The binder settles over a surface where the flanks of the target's helices meet a short stretch of strand and several loops. Small and greasy side chains make up much of this surface, but it also carries acids, arginines, exposed backbone, and a loop rich in proline and phenylalanine. The target is a DUF4242 domain-containing protein from a Chloroflexota bacterium, and the sequence shown may be only one domain of it.

Target sequence: MLGDTTPGFSTGLSTLPDSLARRSAHNGRSVSLFIVDRIIPGLTVQQLGIAQHAMVESARRLGGNGARIRYIRSTLIPAQSRCLCLFEADHRNLVRTVNETAQFPFSRIDEALELATPLTVTAT

The binder is a 66-residue minibinder built from three helices.

Starting binder sequence: DEFDEEEFEAFMDALMDRARRAFGRGGSSSSEEARRFFRSRFRFARELYRSNPRYYREYYRRFFRR

Predicted structure:
């Protein structure tokens, strides 16, 4: 059988008591993925770590205002002084705000699709 | 190619205004923590700007051109 990434809490099979409830199901709205592409000449490893923490904190603060936004990870391409940062958010403007407030310069923000690594199904 | 303090401060003031609108006015302690956070970002941005003034000056000018 194929690996299925359908969230279990989105099915009608969840019967857990609300007092111990998982997050409320507001799954009627999907979030999108965004890649922030940047060229950062002169960035040191220490500065990269600081920028990463700043993006995390900026996203947390913006999310505390009800916005759905989360920093996921960064991929550094040292030969190009290039850093690709992956975000999950309701809108591009949330990603833009996070990166502006973190003061981490960027060239562009693109909506993206993620294809997971295929997994071997062992349900035989 | 030289660091211009007044130009940098103008960019940072504009960014602070945008951040204030994005996070709302706030009148709570979290608003104060947010302001402290934004100021710490000035320090980080200053270091980048000083390390490559020509590159980052062009970045901010392009960013704020309306």
């Amino acid at each position: 059988m194929l690996g299925d990434t359908t969230p279990g809490f989105s099915t009608g099979l969840s019967t857990l008591p609300d007092s111990l409830a998982r997050r409320s199901a507001h799954n009627g709205r999907s979030v999108s993925l965004f890649i922030v592409d940047r060229i950062i000449p002169g960035l040191t490893v220490q500065q990269l770590g600081i920028a990463q923490h700043a993006m995390v904190e900026s996203a947390r603060r913006l999310g505390g205002n009800g916005a759905r936004i989360r920093y996921i990870r960064s991929t550094l391409i040292p030969a190009q002084s290039r850093c690709l940062c992956l975000f999950e958010a309701d809108h591009r403007n949330l990603v833009r705000t996070v990166n502006e407030t973190a003061q981490f310069p960027f060239s562009r923000i693109d909506e993206a699709l993620e294809l997971a690594t295929p997994l071997t199904v062992t349900a035989t | 190619d030289e660091f211009d303090e007044e130009e940098f401060e103008a960019f940072m003031d504009a960014l602070m205004d945008r951040a204030r609108r994005a996070f709302g006015r706030g009148g709570s302690s979290s608003s104060e923590e947010a302001r402290r956070f934004f100021r710490s970002r000035f320090r980080f941005a200053r270091e980048l700007y000083r390390s490559n003034p020509r590159y980052y000056r062009e970045y901010y000018r392009r960013f704020f051109r309306r």

In the starting model, the binder's helix 1 places Phe23 on the target's Arg61, Leu62 and Thr101, while binder Arg18 forms a salt bridge with target Glu100. Helix 2 sets Phe37 against the target's Ala54, Glu57 and Ser58, and Phe44 against Gln47, Ile50, Ala51 and Gln103. Helix 3 brings a run of tyrosines to the target's Ile39, Pro41, Gln103, Pro105 and Phe106. Structures and outcomes alike are computed: every change in binding described here is a prediction, and none has been measured.

We begin with Ser28→Arg, in the loop after helix 1. The old serine has no lasting contact with the target. This mutant ranks level with the starting design, which remains the incumbent. Arg28 finds no steady partner either, so a longer, charged side chain is probably not enough by itself here.

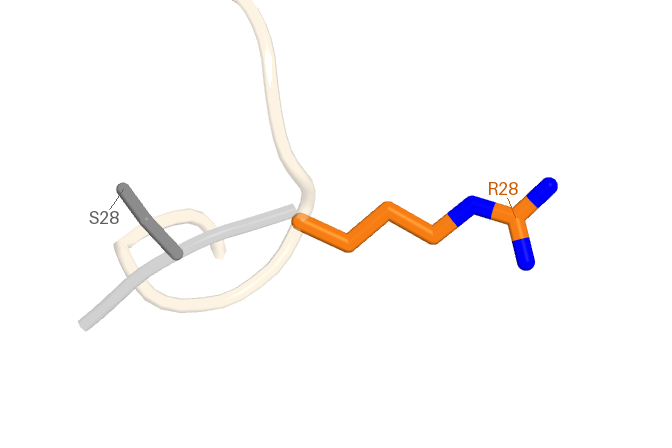
Close-up of Ser28→Arg, with the old binder laid onto the new pose, the old side chain gray and the new one orange; no target residue, which would be blue, is close enough to be drawn. The close-ups each come from a single predicted structure, whose polar contacts are dashed; only those that persist from model to model count as bonds in the text.

Next comes Asp13→Glu on helix 1, again at a position that does not touch the target. The modelled interaction is essentially unchanged, and the starting design stays. Glu13 keeps the negative charge and still meets nothing on the target, which probably explains the tie.

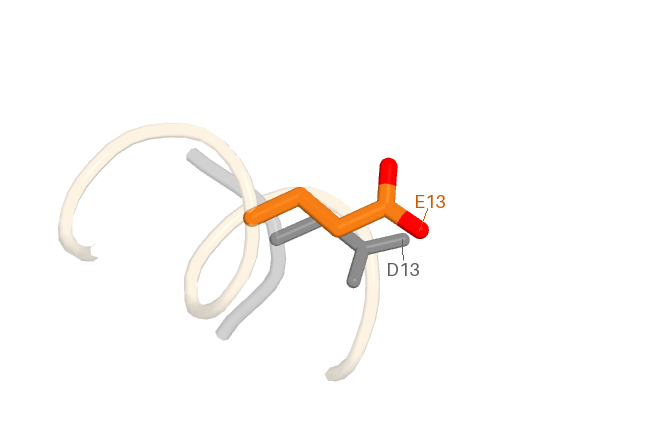
Close-up of Asp13→Glu; no target residue is close enough to be drawn.

The next mutant combines Arg41→Met + Phe44→Leu + Tyr60→His. Arg41 packs on the target's Ala54, Ala102 and Gln103, Phe44 covers Gln47, Ile50, Ala51 and Gln103, and Tyr60 hydrogen-bonds to Gln103. The mutant ranks worse, and the incumbent holds. Met41 keeps only Gln103; Leu44 reaches Ile50, Ala51 and Phe104 but gives up both glutamines; His60 has no steady contact. Binder Arg18 also loses its salt bridge with Glu100. The likely cause is this combined loss of packing and polar contacts, which cannot be assigned to one edit.

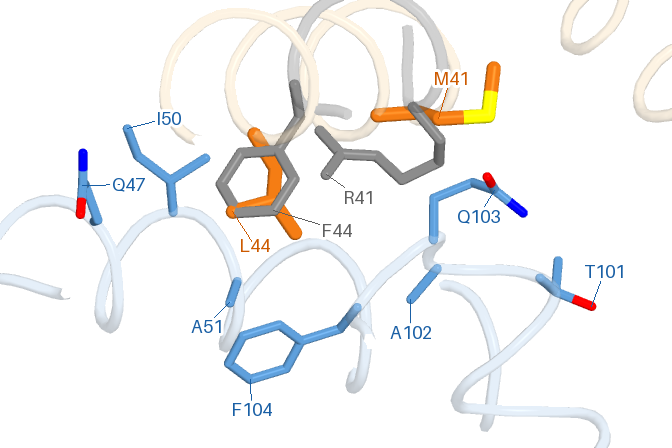
Close-up of Phe44→Leu and Arg41→Met, with the target's Gln47, Ile50, Ala51, Thr101, Ala102, Gln103 and Phe104.

Gly26→Tyr + Ser28→Arg works at the end of helix 1 and in the loop beyond it. Neither old residue touches the target. The pair outperforms the starting design in silico and becomes the incumbent. Tyr26 packs on the target's Leu62 and Leu94, while the Arg28 side chain hydrogen-bonds to the backbone of Gly63 and rests against Gly63 and Gly64. Since Arg28 alone changes nothing, the gain probably needs Tyr26, whose aromatic ring suits the two leucines; whether Tyr26 would suffice without Arg28 is untested.

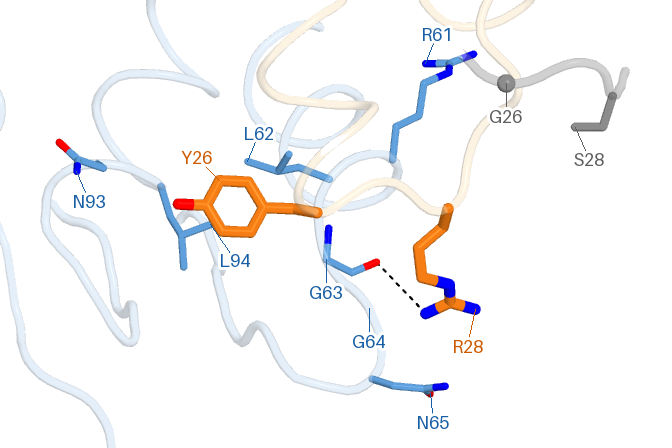
Close-up of Ser28→Arg and Gly26→Tyr, with the old binder laid onto the new pose and the target's Arg61, Leu62, Gly63, Gly64, Asn65, Asn93 and Leu94.

With both edits carried forward, Ala45→Phe goes into the middle of helix 2, where the small alanine sits against the target's Gln103. The mutant ranks far worse and is set aside. The model no longer gives a trustworthy placement of the binder, so there are no new contacts to read. The plausible reason is size: a phenylalanine may simply not fit where an alanine does.

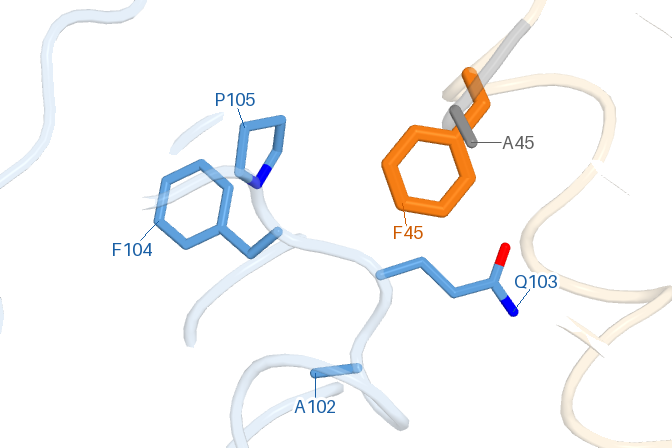
Close-up of Ala45→Phe, with the target's Ala102, Gln103, Phe104 and Pro105.

Glu5→Asp + Arg36→Glu + Tyr59→Phe follows. Glu5 and Arg36 make no steady contact, whereas Tyr59 on helix 3 packs on the target's Pro105 and Phe106. The modelled interaction gets much weaker, and the incumbent stays. Phe59 keeps Pro105 but loses Phe106, and the new residues at 5 and 36 still touch nothing. Losing the tyrosine's polar hydroxyl may contribute, although the three edits are not separated.

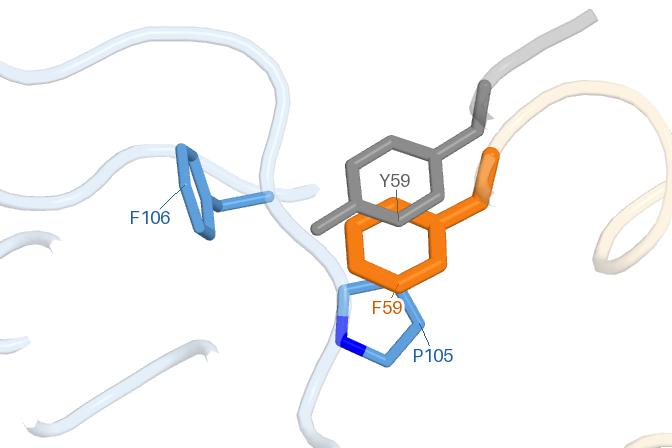
Close-up of Tyr59→Phe, with the target's Pro105 and Phe106.

Arg41→Asn returns to helix 2 as a single edit. In the incumbent, Arg41 packs on the target's Ala54, Ala102 and Gln103, and its side chain hydrogen-bonds to the backbone of Ala102. The asparagine mutant ranks better and takes over as the incumbent. Asn41 lets go of Ala54 but still packs on Ala102 and Gln103, and its side chain now hydrogen-bonds to the backbone of Thr101. A short, neutral, polar side chain seems to suit this spot better than a long, charged one.

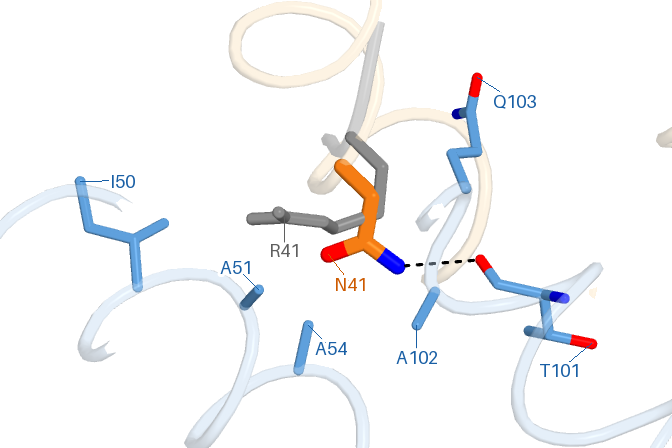
Close-up of Arg41→Asn, with the target's Ile50, Ala51, Ala54, Thr101, Ala102 and Gln103.

Arg18→Ala + Phe38→Gln + Phe42→Trp starts from that design. Arg18 has a salt bridge with the target's Glu100, though the target's Arg96 is also nearby; Phe38 packs on Thr101 and Gln103, with a hydrogen bond from its own backbone to Gln103; Phe42 only grazes Gln103. The mutant underperforms by a wide margin in silico, so the incumbent remains. Gln38 and Trp42 keep their predecessors' contacts, but Ala18 has little hold on Glu100. The lost salt bridge is the clearest difference and a likely contributor, not a proven sole cause.

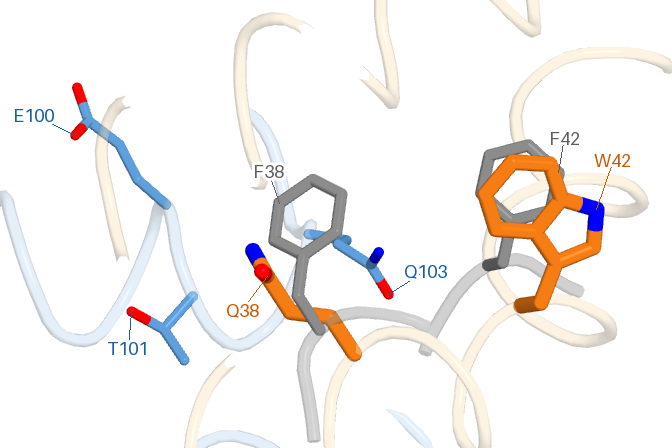
Close-up of Phe38→Gln and Phe42→Trp, with the target's Glu100, Thr101 and Gln103.

Phe23→Val + Phe37→Leu + Phe44→Leu trims three aromatics at once. Phe23 covers the target's Arg61, Leu62, Thr97 and Thr101; Phe37 covers Ala54, Glu57, Ser58, Arg61 and Thr101; Phe44 covers Gln47, Ile50, Ala51 and Phe104. The result ranks far below the incumbent, which is kept. Val23 loses all its steady contacts, Leu37 retains only Glu57 and Ser58, and Leu44 gives up Phe104. Smaller side chains probably leave too much of this surface uncovered, though the share of each edit is unknown.

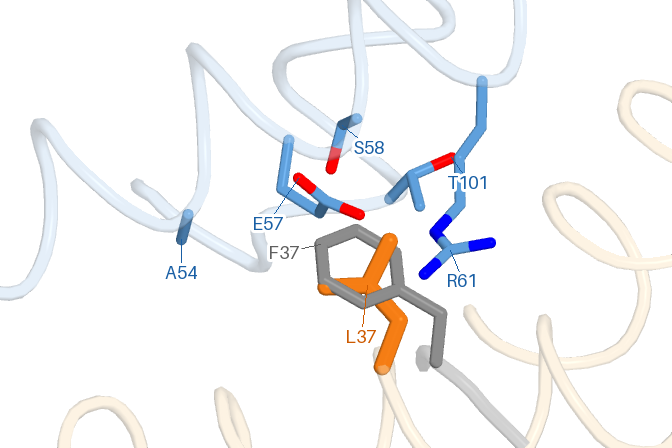
Close-up of Phe37→Leu, with the target's Ala54, Glu57, Ser58, Arg61 and Thr101.

Leu15→Met + Arg36→Glu + Tyr49→Trp touches the interface at just one point: Leu15, on helix 1, packs on the target's Glu100. Arg36 and Tyr49 have no steady contact. The modelled interaction gets stronger, and all three edits enter the incumbent. Met15 still packs on Glu100, and the other two remain clear of the target. Elsewhere, Tyr60 gains a hydrogen bond to Gln103 while Tyr59 loses one to the backbone of Phe106. The contacts do not explain the improvement or show which edit matters.

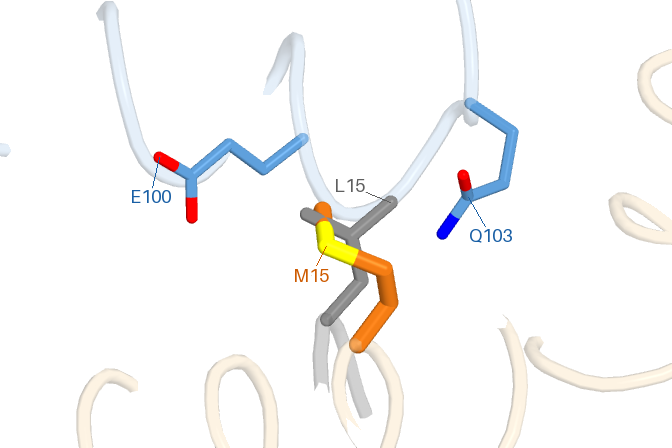
Close-up of Leu15→Met, with the target's Glu100 and Gln103.

Ala45→Phe + Arg54→Glu + Tyr59→Met is built on this new background. Ala45 packs on the target's Gln103, Arg54 touches nothing steadily, and Tyr59 packs on Pro105 and Phe106. The mutant ranks far worse, leaving the incumbent in place. Its predicted pose is too uncertain to support any contacts. The bulk of Phe45 is a reasonable suspect, but this combination cannot isolate it.

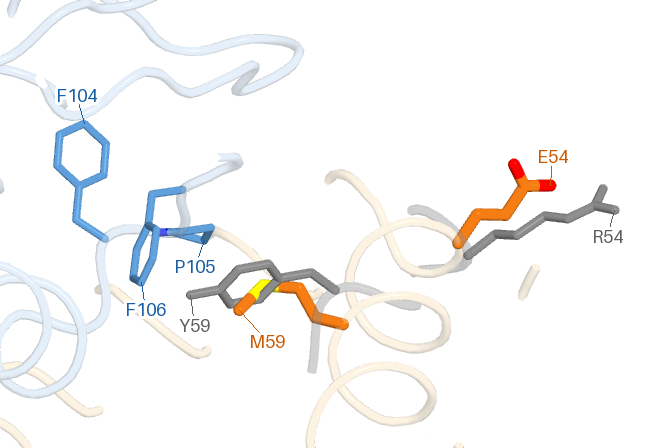
Close-up of Tyr59→Met and Arg54→Glu, with the variant laid onto the earlier design's pose and the target's Phe104, Pro105 and Phe106.

Ala45→Phe now appears alone on the same incumbent, replacing the alanine that rests on the target's Gln103. Again the predicted binding drops sharply, and the edit is not carried forward. No reliable docking emerges. Because this is a single edit, the loss belongs to Phe45 in this background, and its size remains the simplest explanation.

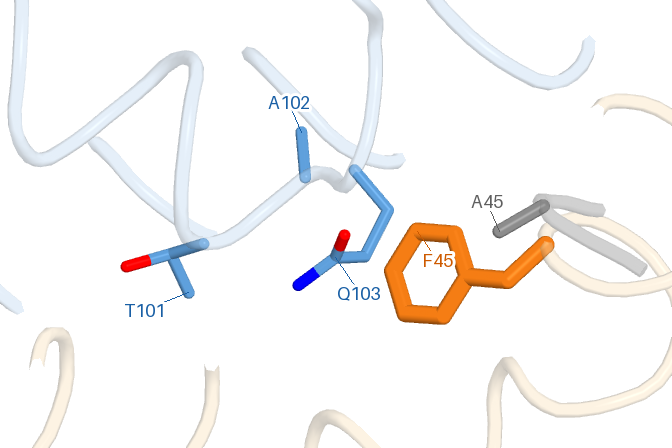
Close-up of Ala45→Phe, with the variant laid onto the earlier design's pose and the target's Thr101, Ala102 and Gln103.

In Phe44→Ser + Ala45→Phe + Arg54→Glu, the large and small neighbors on helix 2 change together. Phe44 packs on the target's Gln47, Ile50, Ala51 and Phe104, Ala45 on Gln103, and Arg54 on nothing steady. This mutant falls far behind the incumbent, which survives. The model cannot place it with confidence. Serine is too small and polar to replace Phe44's greasy packing, which may add to the trouble with Phe45.

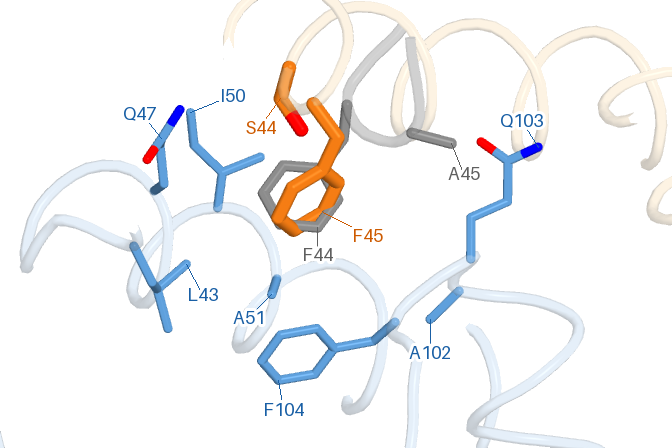
Close-up of Phe44→Ser and Ala45→Phe, with the target's Leu43, Gln47, Ile50, Ala51, Ala102, Gln103 and Phe104.

Glu33→Asp + Tyr59→Met pairs a salt-bridge position with an aromatic one. Glu33, on helix 2, bridges to the target's Arg61, and Tyr59 packs on Pro105 and Phe106. The modelled interaction is much weaker, so neither edit is kept. Met59 holds both of the old contacts, but Asp33 scarcely reaches Arg61, and Arg28 loses its hydrogen bonds to the backbone of Leu62 and Gly63. The shorter acid may weaken the charge pairing; how much Met59 contributes is unresolved.

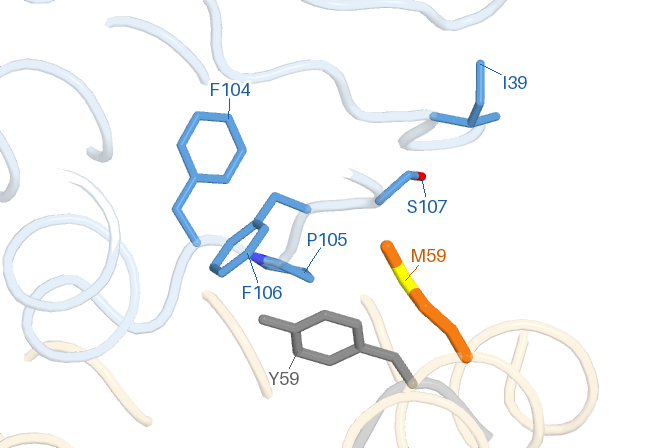
Close-up of Tyr59→Met, with the target's Ile39, Phe104, Pro105, Phe106 and Ser107.

Met15→Asn + Tyr59→Leu + Tyr60→Arg changes helices 1 and 3. Met15 packs on the target's Glu100, Tyr59 on Pro105 and Phe106, and Tyr60 hydrogen-bonds to Gln103. The mutant ranks far worse, and the incumbent is unchanged. With no dependable pose, the new contacts are unknown. Removing two aromatics from helix 3 may hurt, but the edits cannot be told apart.

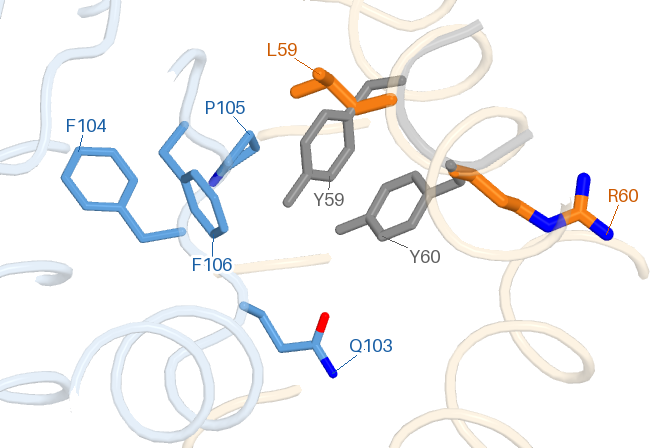
Close-up of Tyr59→Leu and Tyr60→Arg, with the target's Gln103, Phe104, Pro105 and Phe106.

Arg18→Lys + Phe44→Tyr + Phe63→Glu comes next. Arg18 packs on and bridges to the target's Glu100, Phe44 covers Gln47, Ile50, Ala51 and Phe104, and Phe63 packs on Glu100 and Phe106. In silico, the mutant underperforms heavily and is dropped. Lys18 preserves the salt bridge, but Tyr44 keeps only Ile50 and Ala51, and Glu63 merely brushes Arg96. Swapping a greasy ring for an acid at 63 is a likely liability, with the loss at 44 as another candidate.

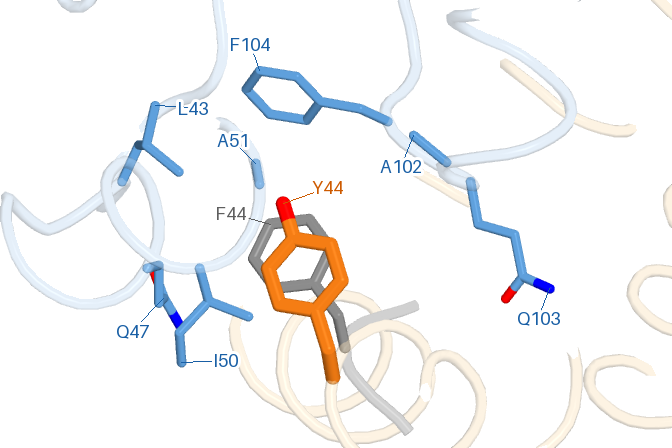
Close-up of Phe44→Tyr, with the target's Leu43, Gln47, Ile50, Ala51, Ala102, Gln103 and Phe104.

Ala45→Phe + Tyr59→Met again changes the residues resting on the target's Gln103 and on its Pro105 and Phe106. It ranks far below the incumbent, which stands. No confident arrangement is predicted. Phe45 alone is enough to produce this result, so the pair says little new about Met59.

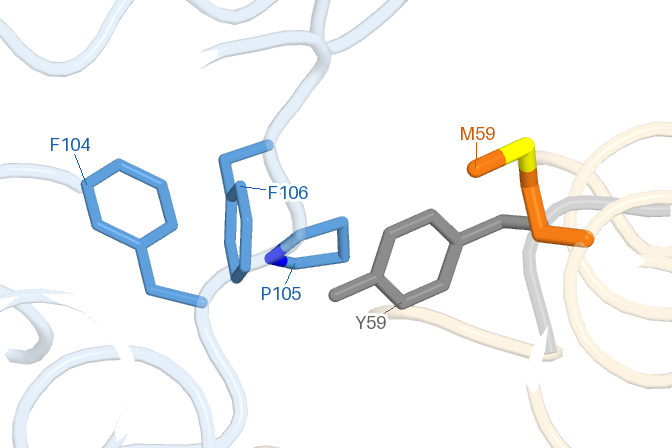
Close-up of Tyr59→Met, with the variant laid onto the earlier design's pose and the target's Phe104, Pro105 and Phe106.

Asn41→Pro + Phe44→Ser + Tyr59→Met alters three contacting positions. Asn41 hydrogen-bonds through its side chain to the backbone of Thr101 and packs on Ala102 and Gln103; Phe44 packs on Gln47, Ile50, Ala51 and Phe104; Tyr59 packs on Pro105 and Phe106. The predicted interaction weakens greatly, and the incumbent continues. The pose is unreliable. Proline tends to disrupt a helix and lacks asparagine's polar side chain, so it may contribute, alongside the loss of two aromatics.

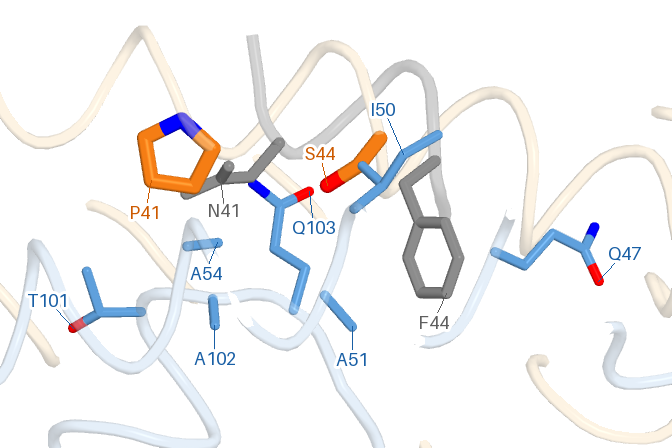
Close-up of Phe44→Ser and Asn41→Pro, with the target's Gln47, Ile50, Ala51, Ala54, Thr101, Ala102 and Gln103.

Met15→Asn tests helix 1 on its own, replacing the methionine that packs on the target's Glu100. The mutant ranks far worse, and Met15 stays. Yet Asn15 still packs on Glu100 and adds side-chain hydrogen bonds to Gln103 and to the backbone of Glu100. Arg28, meanwhile, loses its hydrogen bonds to the backbone of Leu62 and Gly63. The contacts alone do not account for so large a drop; one possibility is that this spot favors a greasy side chain over a polar one.

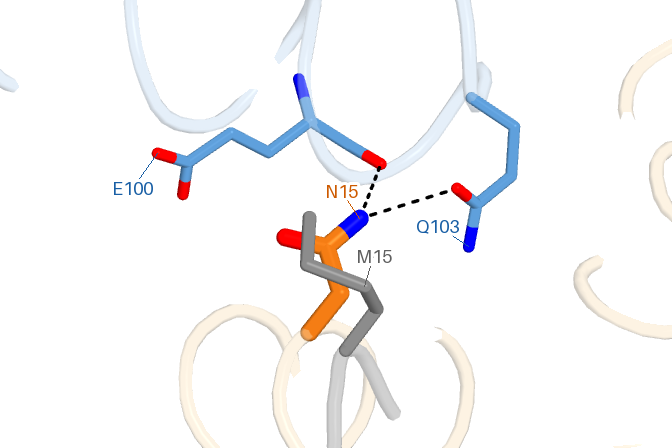
Close-up of Met15→Asn, with the target's Glu100 and Gln103.

The best design overall is therefore the incumbent carrying Leu15→Met, Gly26→Tyr, Ser28→Arg, Arg36→Glu, Asn41 in place of Arg41, and Tyr49→Trp. It ranks far better than the starting design, with a confidently predicted interface.

Final binder sequence: DEFDEEEFEAFMDAMMDRARRAFGRYGRSSSEEAREFFRSNFRFARELWRSNPRYYREYYRRFFRR

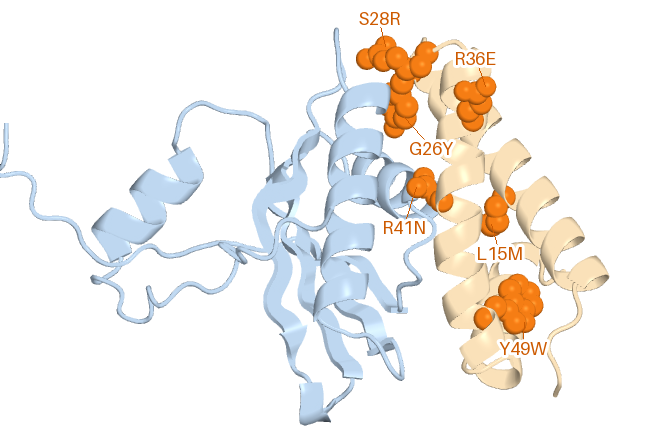
The whole final complex, with the target pale blue, the binder pale orange, and the side chains that differ from the start shown as orange spheres.

For this target, the predictions favor a binder that keeps broad aromatic cover on the helices: Phe23 over Arg61, Leu62 and the nearby threonines, Phe37 over Ala54 to Arg61, and Phe44 over Gln47, Ile50, Ala51 and Phe104. Every tested replacement at these positions belongs to a losing mutant, though always in company. Tyr26 adds useful cover over Leu62 and Leu94 when paired with Arg28, which by itself brings no gain.

Between these large residues, position 45 needs to stay small. Phenylalanine fails there alone in two backgrounds, the clearest warning in the series. Position 41 favors asparagine, short and able to bond with the target's backbone, over arginine. Position 15 favors a greasy side chain: methionine is accepted in an improved combination, whereas asparagine alone is strongly disfavored despite its extra hydrogen bonds.

On helix 3, the safer choice is to keep Tyr59 against Pro105 and Phe106, Tyr60 near Gln103, and Phe63 against Phe106, although no replacement at these positions is tested alone. Charge should match its partner: a basic residue at 18 faces Glu100, and Glu33 faces Arg61. Lysine at 18 preserves the salt bridge, but its own effect on ranking is unknown. What to avoid, then, is bulk at 45, a polar side chain at 15, and, with less certainty, trimming the aromatics or placing an acid at 63.